The target was a MoaD/ThiS family protein from Bdellovibrio, and the sequence used may be only one domain of it. Proteins of this family are small sulfur carriers that typically end in a pair of glycines, as this one does. The binder was an antibody Fv, a heavy and a light variable domain. Everything described here, structures and outcomes alike, was computed by a structural model and never measured, so each effect is a likely but unverified prediction.

Target sequence: MKIDIKLFGQAKDYFPTSHFQIMSEKESLTVAEIKMKLISQALQPEKSRALIEDSALATEVRVLQNHEQITSGGVIFVLPPVCGG

Starting design, heavy then light: VH: QVQLVQSGGEVKKPGASVKVSCKASGYNFLYSIISWVRQAPGQGLEWMGWILPVIGLAKYAQKVQGRVSMTIDTHTSTANMELRSLRSDDTAVYYCAKDGEKKDDGVSDDKMAVWGQGTTVTVSS VL: DVVMTQSPLSLPVTLGQPASISCRSSQSLLLSNGFTYLSWFQQRPGQSPRRLIYKASNRFSGVPDRFSGSGSGTDFTLKISRVEAEDVGVYYCMQDVVLPFTFGGGTKVEIK

Computed backbone of the complex, before any changes:
């Protein structure tokens, strides 16, 4: 599946762009799996871990719970606890 | 052209509520955080909170928690801030400000890049 | 909350001369990603605040090069190399490393 990432707040400073795509061969991804992919693509993966793990992930309609998963591509907002997002 | 245009000034009595609106134009309203900042007469700036329009998620400064509501009207591209149970020390100019967009250079920071003109709220007994 | 302390509170300057404003934070604004989350704003009389500097030292678009920011950690400086009449106003530092975002108390720059 293809996931469009939009970053907010301090999350923007860990990536070269504030929006990009992540790809997965899986048909479903949990919030935790999406976060692991985000960490792996950060400019400095281990320095991004705490911020990304503490971030909320949201669709255009709601904030996702940590145990939830997505089964189709789409837009995911990355909302860190700091800088309003 | 990116603009934030705020509602007109208001005079209120203690215990009343006020709603300040902030109409956005010239950018993708849903995906930029709007912050609210106030400035009491002759004093400095105080951050009140922010809202992400696309999902209506807001965070408030603890000092105003419980008295403030920040909302979005997506149809009119308008952010609203309501402050309830007004006191005389709520007299201030209230500003909305939006984050700008990050350039693809890894350095740019766009927080509070564009500001509304301010809305004067006077609370007098 | 992170306390932001500015000095001086009032800064009378002569046109064409340099000006220097200090800001100190109660905790480091430098994160492990290498960025320092300190901004400077200008508020001219009767106007909304205007962003000048972000991430301690970067000028915002349209800001004249006579403005420069420096510092790291907890101690920061805004410099105006040659003060112009339009630079009159109040200058604020702000941290955006943790919520709530907090501003310094302001430094009033005025022509003497």
């Amino acid at each position: 599946m293809k996931i469009d990432i939009k970053l907010f707040g301090q999350a923007k400073d860990y990536f070269p762009t504030s929006h990009f795509q992540i790809m997965s061969e899986k048909e479903s991804l949990t919030v935790a799996e999406i976060k692991m992919k985000l960490i792996s693509q950060a400019l400095q993966p281990e320095k991004s871990r705490a911020l990304i793990e503490d971030s909320a992930l949201a669709t255009e309609v709601r904030v996702l719970q940590n145990h939830e998963q997505i089964t189709s591509g789409g837009v995911i907002f990355v909302l860190p606890p700091v800088c309003g997002g | 052209q990116v603009q934030l245009v705020q509602s007109g000034g208001e005079v209120k009595k203690p215990g009343a509520s006020v709603k300040v609106s902030c109409k956005a134009s010239g950018y993708n309203f849903l995906y930029s955080i709007i912050s609210w900042v106030r400035q009491a007469p002759g004093q400095g700036l105080e951050w009140m909170g922010w809202i992400l329009p696309v999902i209506g998620l807001a965070k408030y400064a603890q000092k105003v928690q419980g008295r403030v509501s920040m909302t979005i009207d997506t149809h009119t591209s308008t952010a609203n801030m309501e402050l309830r149970s007004l006191r005389s020390d709520d007299t201030a100019v209230y500003y909305c400000a939006k984050d700008g967009e990050k350039k693809d250079d890894g350095v740019s920071d766009d927080k509070m890049a564009v500001w509304g003109q301010g809305t004067t709220v006077t609370v007098s007994s | 909350d992170v306390v932001m302390t500015q000095s001086p509170l009032s800064l009378p300057v002569t046109l064409g001369q340099p000006a220097s404003i200090s800001c100190r934070s109660s905790q480091s604004l430098l994160l492990s990603n290498g960025f320092t989350y300190l901004s400077w704003f200008q508020q001219r009389p009767g106007q909304s605040p205007r962003r000048l500097i972000y991430k301690a030292s970067n000028r915002f678009s349209g800001v004249p090069d006579r403005f420069s920011g420096s510092g790291s950690g907890t101690d920061f400086t805004l410099k105006i190399s040659r003060v112009e009449a339009e630079d009159v106003g109040v200058y604020y530092c702000m941290q955006d490393v943790v919520l709530p975002f907090t501003f310094g108390g302001g430094t009033k720059v005025e022509i003497k």

Residues were numbered straight along each chain as shown, not by an antibody scheme. The site on the target had three parts: a strand surface with greasy side chains (Phe8, Phe77, Leu79) next to Glu60; a helical stretch carrying Gln10, Lys12, Asp13 and Tyr14, with Lys47 nearby; and the tail from Pro80 to Gly85. In the starting design, heavy Tyr31, Ile33, Leu52, Val54 and Ile55 covered the strands, while light Tyr37 and Lys55 reached Asp13. Two charged pairs helped to frame the contact, light Lys55 with target Asp13 and heavy Asp110 with target Lys12. Each variant below was built on the best design so far, and a swap was kept only if the variant ranked above it.

The first variant carried one swap in the first light-chain loop, light p.Ser32Asn. It was superior by the score and became the best design so far. Ser32 had offered only a hydrogen bond from its backbone to target Lys47. Asn32 used its side chain instead, bonding to Tyr14 and to the backbone of Lys47 while resting against Lys47. A likely reason is that the amide is larger than serine's hydroxyl and has more polar atoms to share.

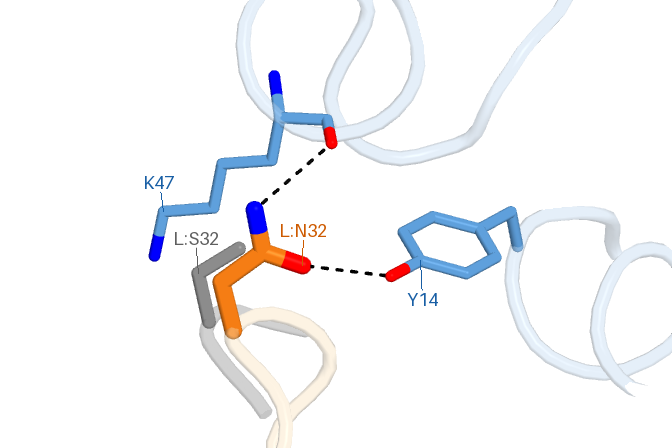
Light p.Ser32Asn, with the old side chain in gray, the new one in orange and target residues Tyr14 and Lys47 in blue. In every panel, a dashed line is a polar contact in that particular model; the discussion ignores those that don't recur across predictions.

The second variant joined heavy p.Leu57Trp, in the second heavy-chain loop, to heavy p.Lys111Gly, in the third. The pair outperformed the best design so far in silico, and both swaps were carried forward. Leu57 had touched only target Val63; Trp57 covered Ala56, Val63 and Leu79, as might be expected of a broad aromatic ring on a greasy surface. Lys111 had made no steady contact, and Gly111 came only marginally close to Gly84 and Gly85. The contacts point towards position 57, but the two swaps were never separated.

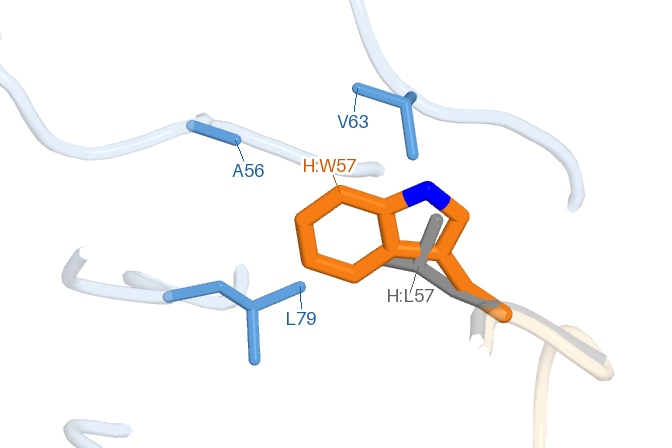
Heavy p.Leu57Trp beside target residues Ala56, Val63 and Leu79.

Next came two light-chain swaps that moved a single hydroxyl each, p.Tyr37Phe + p.Phe101Tyr. This variant was far inferior by the score, so the best design so far stood. Tyr37 had held a hydrogen bond to target Asp13, and Phe37 kept only packing there, since it had no hydroxyl to offer. Phe101 had lain along the tail from Val82 to Gly85, whereas Tyr101 had no steady contact with the target. Heavy Ser35 and Trp50 also lost their hydrogen bonds to the tail's backbone. Which swap did more harm cannot be told.

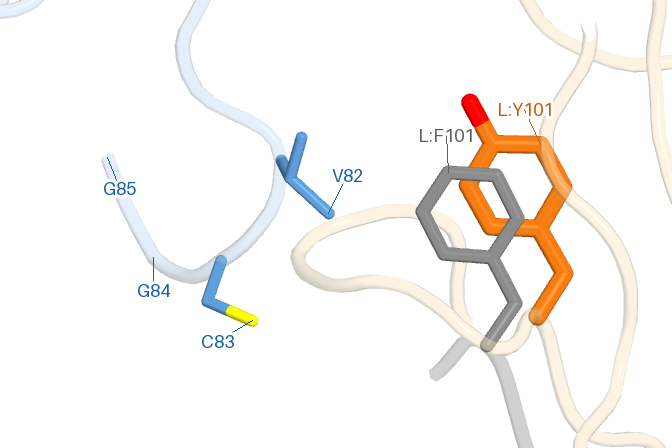
Light p.Phe101Tyr beside target residues Val82, Cys83, Gly84 and Gly85.

The following variant placed a glutamine in the first loop of each chain, heavy p.Tyr31Gln + light p.Asn32Gln. It underperformed by a wide margin in silico and was set aside. Heavy Tyr31 had packed on target Phe77 and bonded to Glu60; Gln31 did neither, and only grazed Lys6 and Phe8. Light Gln32 still rested on Lys47 but lost both hydrogen bonds made by Asn32. Glutamine has the same amide on a longer chain, so length may have mattered on the light side, though the shared result credits neither swap alone.

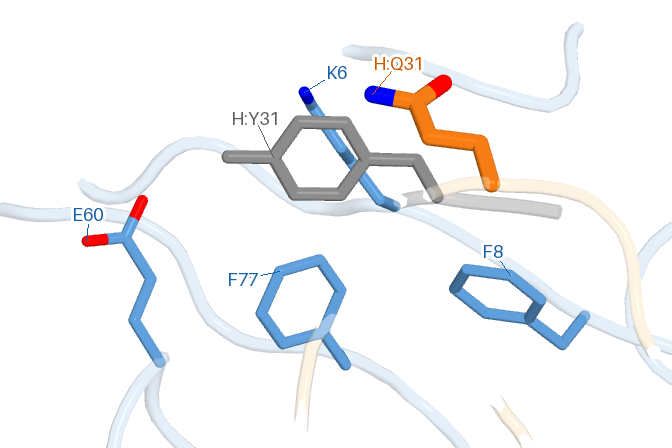
Heavy p.Tyr31Gln beside target residues Lys6, Phe8, Glu60 and Phe77.

Another variant cut back two light-chain residues, p.Asn32Gly + p.Tyr37Asn. By the score it was far inferior, and the design before it was retained. Gly32 has no side chain, so the bonds to Tyr14 and the backbone of Lys47 vanished, leaving only faint contact. Asn37 lost the hydrogen bond to Asp13 and most of the packing on Gln10. A new salt bridge from heavy Asp99 to target Lys12 did not make up the difference. Both positions lost contacts, so the blame stayed shared.

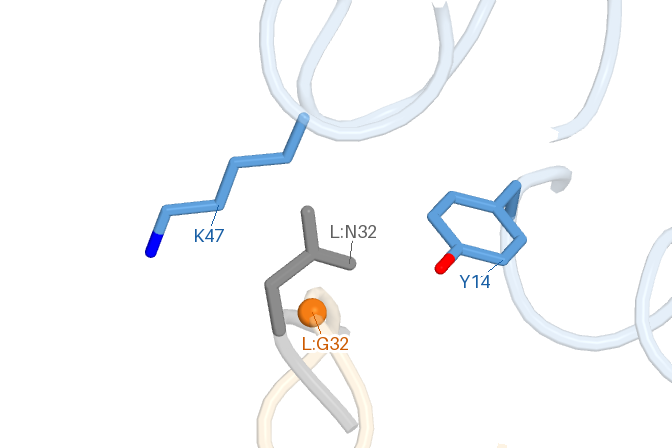
Light p.Asn32Gly beside target residues Tyr14 and Lys47.

The next variant introduced two aromatic residues into the light chain, p.Leu31Phe + p.Lys55Tyr. It fell far behind the best design so far, which was left unchanged. The model could not place this variant on the target with any confidence, so its new contacts cannot be read. Before the change, Leu31 had packed on target Gln10, and Lys55 had formed a salt bridge with Asp13. Tyrosine carries no positive charge and could not have kept that salt bridge, which is one plausible part of the loss.

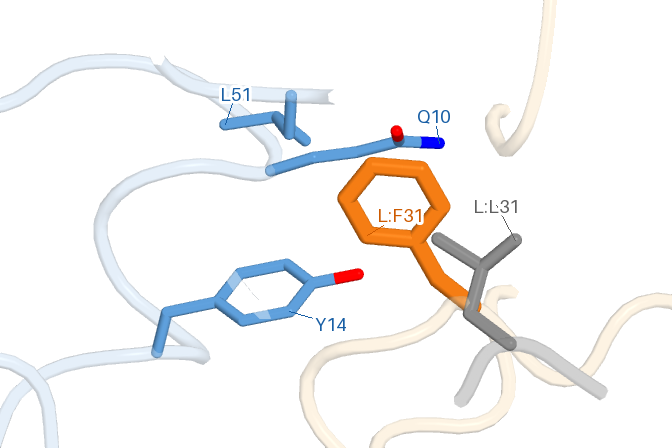
Light p.Leu31Phe, with the variant laid onto the earlier design's pose, beside target residues Gln10, Tyr14 and Leu51.

Two larger greasy side chains then entered the heavy chain, p.Ile55Phe + p.Gly111Leu. This variant, too, underperformed badly in silico, and neither swap was kept. Yet Phe55 touched more of the target than Ile55 had, reaching Ala58, Thr59 and Leu79 as well as Glu60. The losses lay elsewhere: Leu111 made no steady contact, and heavy Ser35 and Trp50 gave up their hydrogen bonds to the tail. Extra bulk may have disturbed the fit there, but the contacts do not show which swap was responsible.

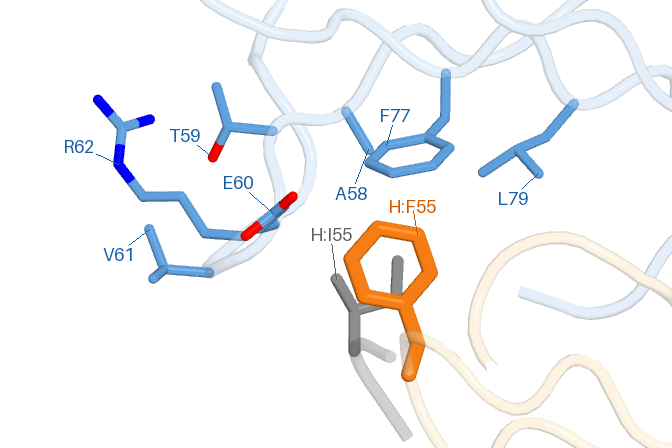
Heavy p.Ile55Phe beside target residues Ala58, Thr59, Glu60, Val61, Arg62, Phe77 and Leu79.

The next variant replaced two light-chain phenylalanines with polar residues, p.Phe35Asn + p.Phe101Asp. The score placed it far below the best design so far, which therefore remained in place. Phe35 had packed on target Asp13, and Asn35 scarcely reached it. Phe101 had covered Val82 through Gly85, while Asp101 came near Gly84 alone. A small charged side chain is a poor replacement for an aromatic ring against greasy neighbours such as Val82, which probably contributed, though the swaps were tested only together.

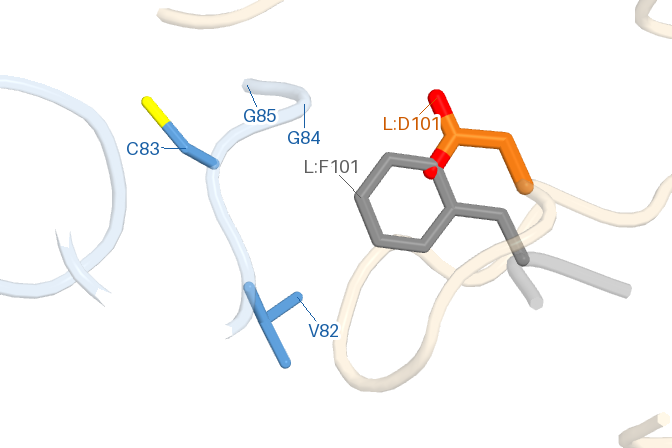
Light p.Phe101Asp beside target residues Val82, Cys83, Gly84 and Gly85.

Heavy p.Ser35Thr + p.Trp57Phe followed, two conservative swaps in the first and second heavy-chain loops. Together they were superior by the score, and this pair became part of the best design so far. Thr35 retained the hydrogen bond to the backbone of target Gly84, as its hydroxyl allowed. Phe57 still packed on Ala56, Val63 and Leu79 with a smaller ring. Light Leu31 and Asn32 newly packed on Tyr14, and light Arg51 bonded to the backbone of Gly85, although a few heavy-chain contacts with the tail were lost. How the gain divided between the swaps is unknown.

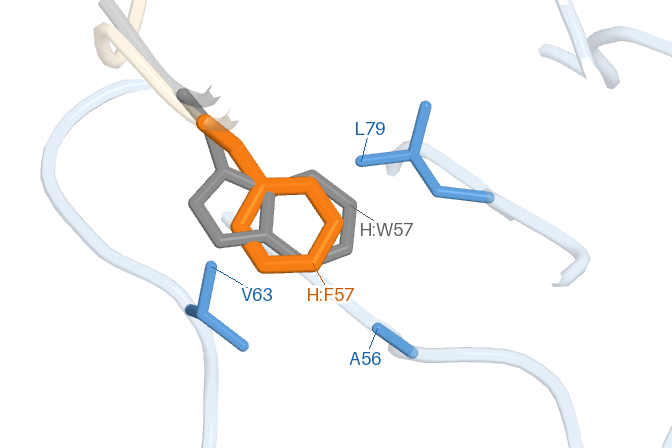
Heavy p.Trp57Phe beside target residues Ala56, Val63 and Leu79.

The next variant combined heavy p.Ile33Ala with light p.Asn33Asp. It was far inferior by the score, so the previous design was kept. Again the model gave no trustworthy placement, and only the earlier contacts can be discussed. Heavy Ile33 had packed on target Phe8 and Cys83, and light Asn33 on Tyr14. Alanine offers much less greasy surface than isoleucine, a reasonable partial explanation, but the effect of the added negative charge on the light chain could not be separated from it.

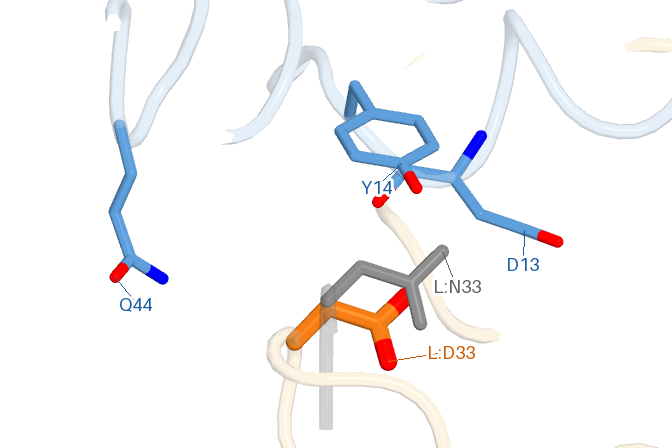
Light p.Asn33Asp, with the variant laid onto the earlier design's pose, beside target residues Asp13, Tyr14 and Gln44.

A single swap in the third heavy-chain loop came next, heavy p.Gly106Ser. Small as it was, it underperformed severely in silico and was not adopted. Gly106 had only skimmed target Pro16, and Ser106 had no steady contact, so the direct change was minor. The whole binding pose shifted, however, and contacts were lost from heavy Phe57 to Ala56, heavy Lys102 to Ser18 and light Leu31 to Tyr14. With one swap, the result belongs to this position, but the contacts do not reveal why the pose moved.

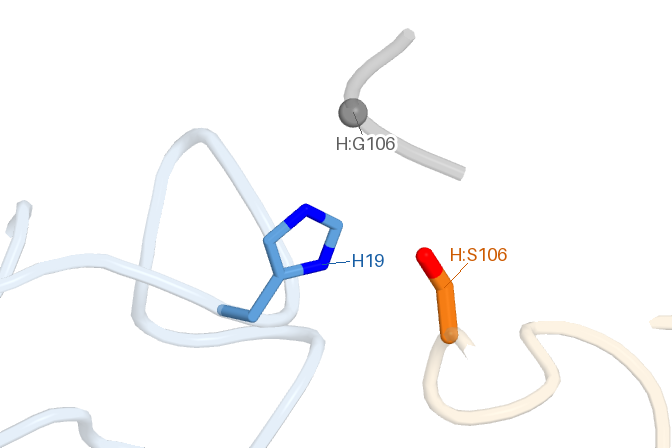
Heavy p.Gly106Ser, with the old binder laid onto the new pose, beside target residue His19.

The next variant paired two light-chain swaps, p.Asn33Leu + p.Leu99Phe. It ranked far below the best design so far, which stayed as it was. Locally this looked odd: Leu33 packed on Asp13, Tyr14, Gln44 and Lys47, where Asn33 had touched Tyr14 alone, and Phe99 still packed on Val82. Light Leu31 and Asn32 nevertheless lost their packing on Tyr14, and heavy Phe57 lost Ala56. These losses hardly account for so large a drop.

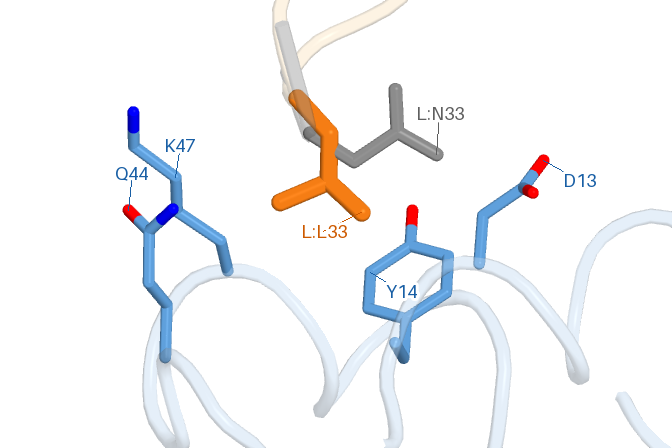
Light p.Asn33Leu beside target residues Asp13, Tyr14, Gln44 and Lys47.

Tyrosine was then placed in both chains, heavy p.Gly111Tyr + light p.Asn32Tyr. The combination was much inferior by the score, and nothing was carried forward. Heavy Tyr111 gained packing on target Gly9, but heavy Thr35 lost its bond to the backbone of Gly84. Light Tyr32 kept only a trace of contact with Lys47, losing the hydrogen bonds that Asn32 had made. Replacing a compact amide with a bulky ring probably hurt on the light side, but the heavy swap may have contributed too.

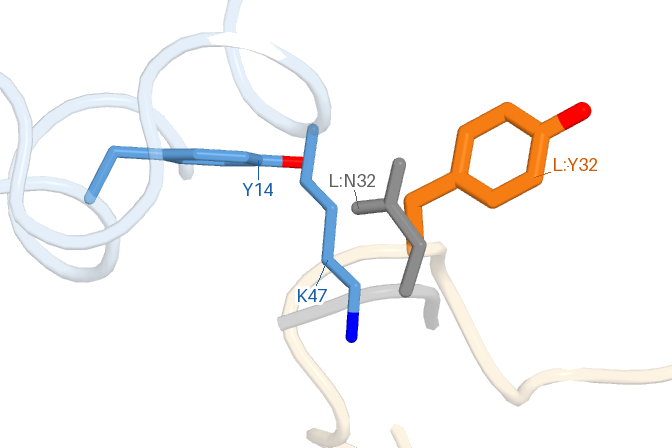
Light p.Asn32Tyr beside target residues Tyr14 and Lys47.

One further swap in the third heavy-chain loop was tried alone, heavy p.Ser108Lys. It scored about level with the best design so far and did not replace it. Ser108 had formed a hydrogen bond to target Lys12; Lys108 had no steady partner, perhaps because two positive charges repel. Heavy Lys102 also stopped packing on Ser18. That these losses cost so little suggests that the bond from Ser108 was of minor value in the model.

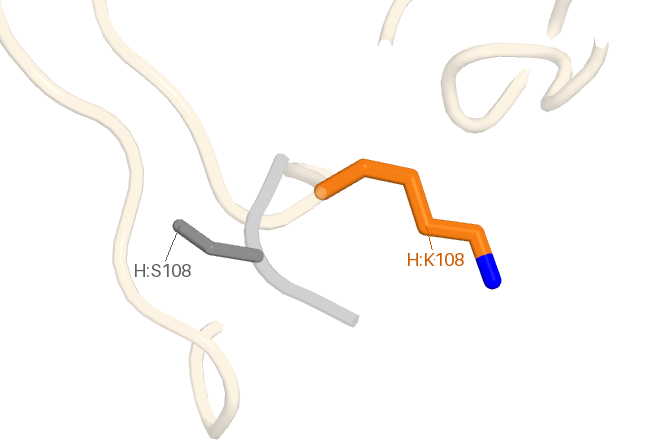
Heavy p.Ser108Lys, with the old binder laid onto the new pose and no target residue close enough to be drawn.

The next variant brought together heavy p.Lys102Leu and light p.Val98Ile. It was far inferior by the score, and the best design so far was unaffected. No reliable placement emerged, so the new contacts remained unknown. Lys102 had packed on target Lys12 and Ser18, whereas light Val98 had only approached Val82. Losing a long polar side chain beside polar residues may have mattered, but the swaps were not tested apart.

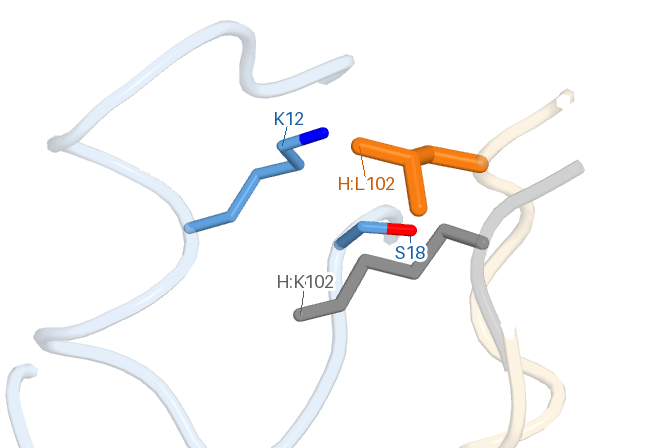
Heavy p.Lys102Leu, with the variant laid onto the earlier design's pose, beside target residues Lys12 and Ser18.

That was the last variant. The overall best was the design that gained heavy p.Ser35Thr + p.Trp57Phe, and by the score it was far superior to the start. It differed from the start at four positions: heavy Thr35, Phe57 and Gly111, and light Asn32.

Final design, heavy then light: VH: QVQLVQSGGEVKKPGASVKVSCKASGYNFLYSIITWVRQAPGQGLEWMGWILPVIGFAKYAQKVQGRVSMTIDTHTSTANMELRSLRSDDTAVYYCAKDGEKKDDGVSDDGMAVWGQGTTVTVSS VL: DVVMTQSPLSLPVTLGQPASISCRSSQSLLLNNGFTYLSWFQQRPGQSPRRLIYKASNRFSGVPDRFSGSGSGTDFTLKISRVEAEDVGVYYCMQDVVLPFTFGGGTKVEIK

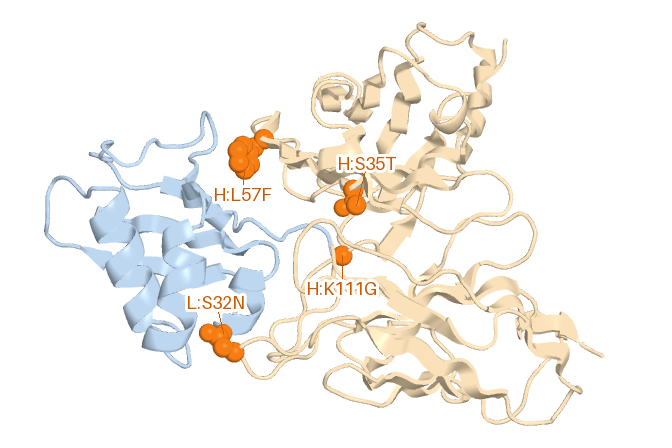
The whole final complex, with the target in pale blue, the binder in pale orange and the side chains that differ from the start as orange spheres.

Taken together, the predictions favored a binder that met each part of the site with matching chemistry. On the strands, heavy position 57 wanted a greasy aromatic side chain: both Trp and Phe appeared in variants that ranked higher, each alongside another swap. Heavy Tyr31 and Ile33 were best left alone, though each was changed only in a pair. At the helix, light position 32 had the clearest lesson. Asn beat Ser on its own, and every variant that replaced Asn with Gln, Gly or Tyr did far worse, always with a second swap present. Light Tyr37, with both a ring and a hydroxyl, and light Lys55, facing Asp13, also seemed worth keeping. Light Asn33 fared no better as Asp or Leu, again in pairs.

Along the tail, light position 101 favored a plain Phe, since variants with Tyr or Asp there lost most of its contacts, and heavy position 35 suited a small side chain with a hydroxyl. In the third heavy-chain loop, Gly106 should be kept, a result that rested on a single swap. Gly111 was probably better left small, while position 108 accepted Ser or Lys almost equally. What to avoid was charge or lost bulk against greasy surface, loss of the polar partners of Asp13 and Tyr14, and the assumption that more local packing means a better design: Phe55 in the heavy chain and Leu33 in the light chain both touched more of the target in variants that ranked far lower.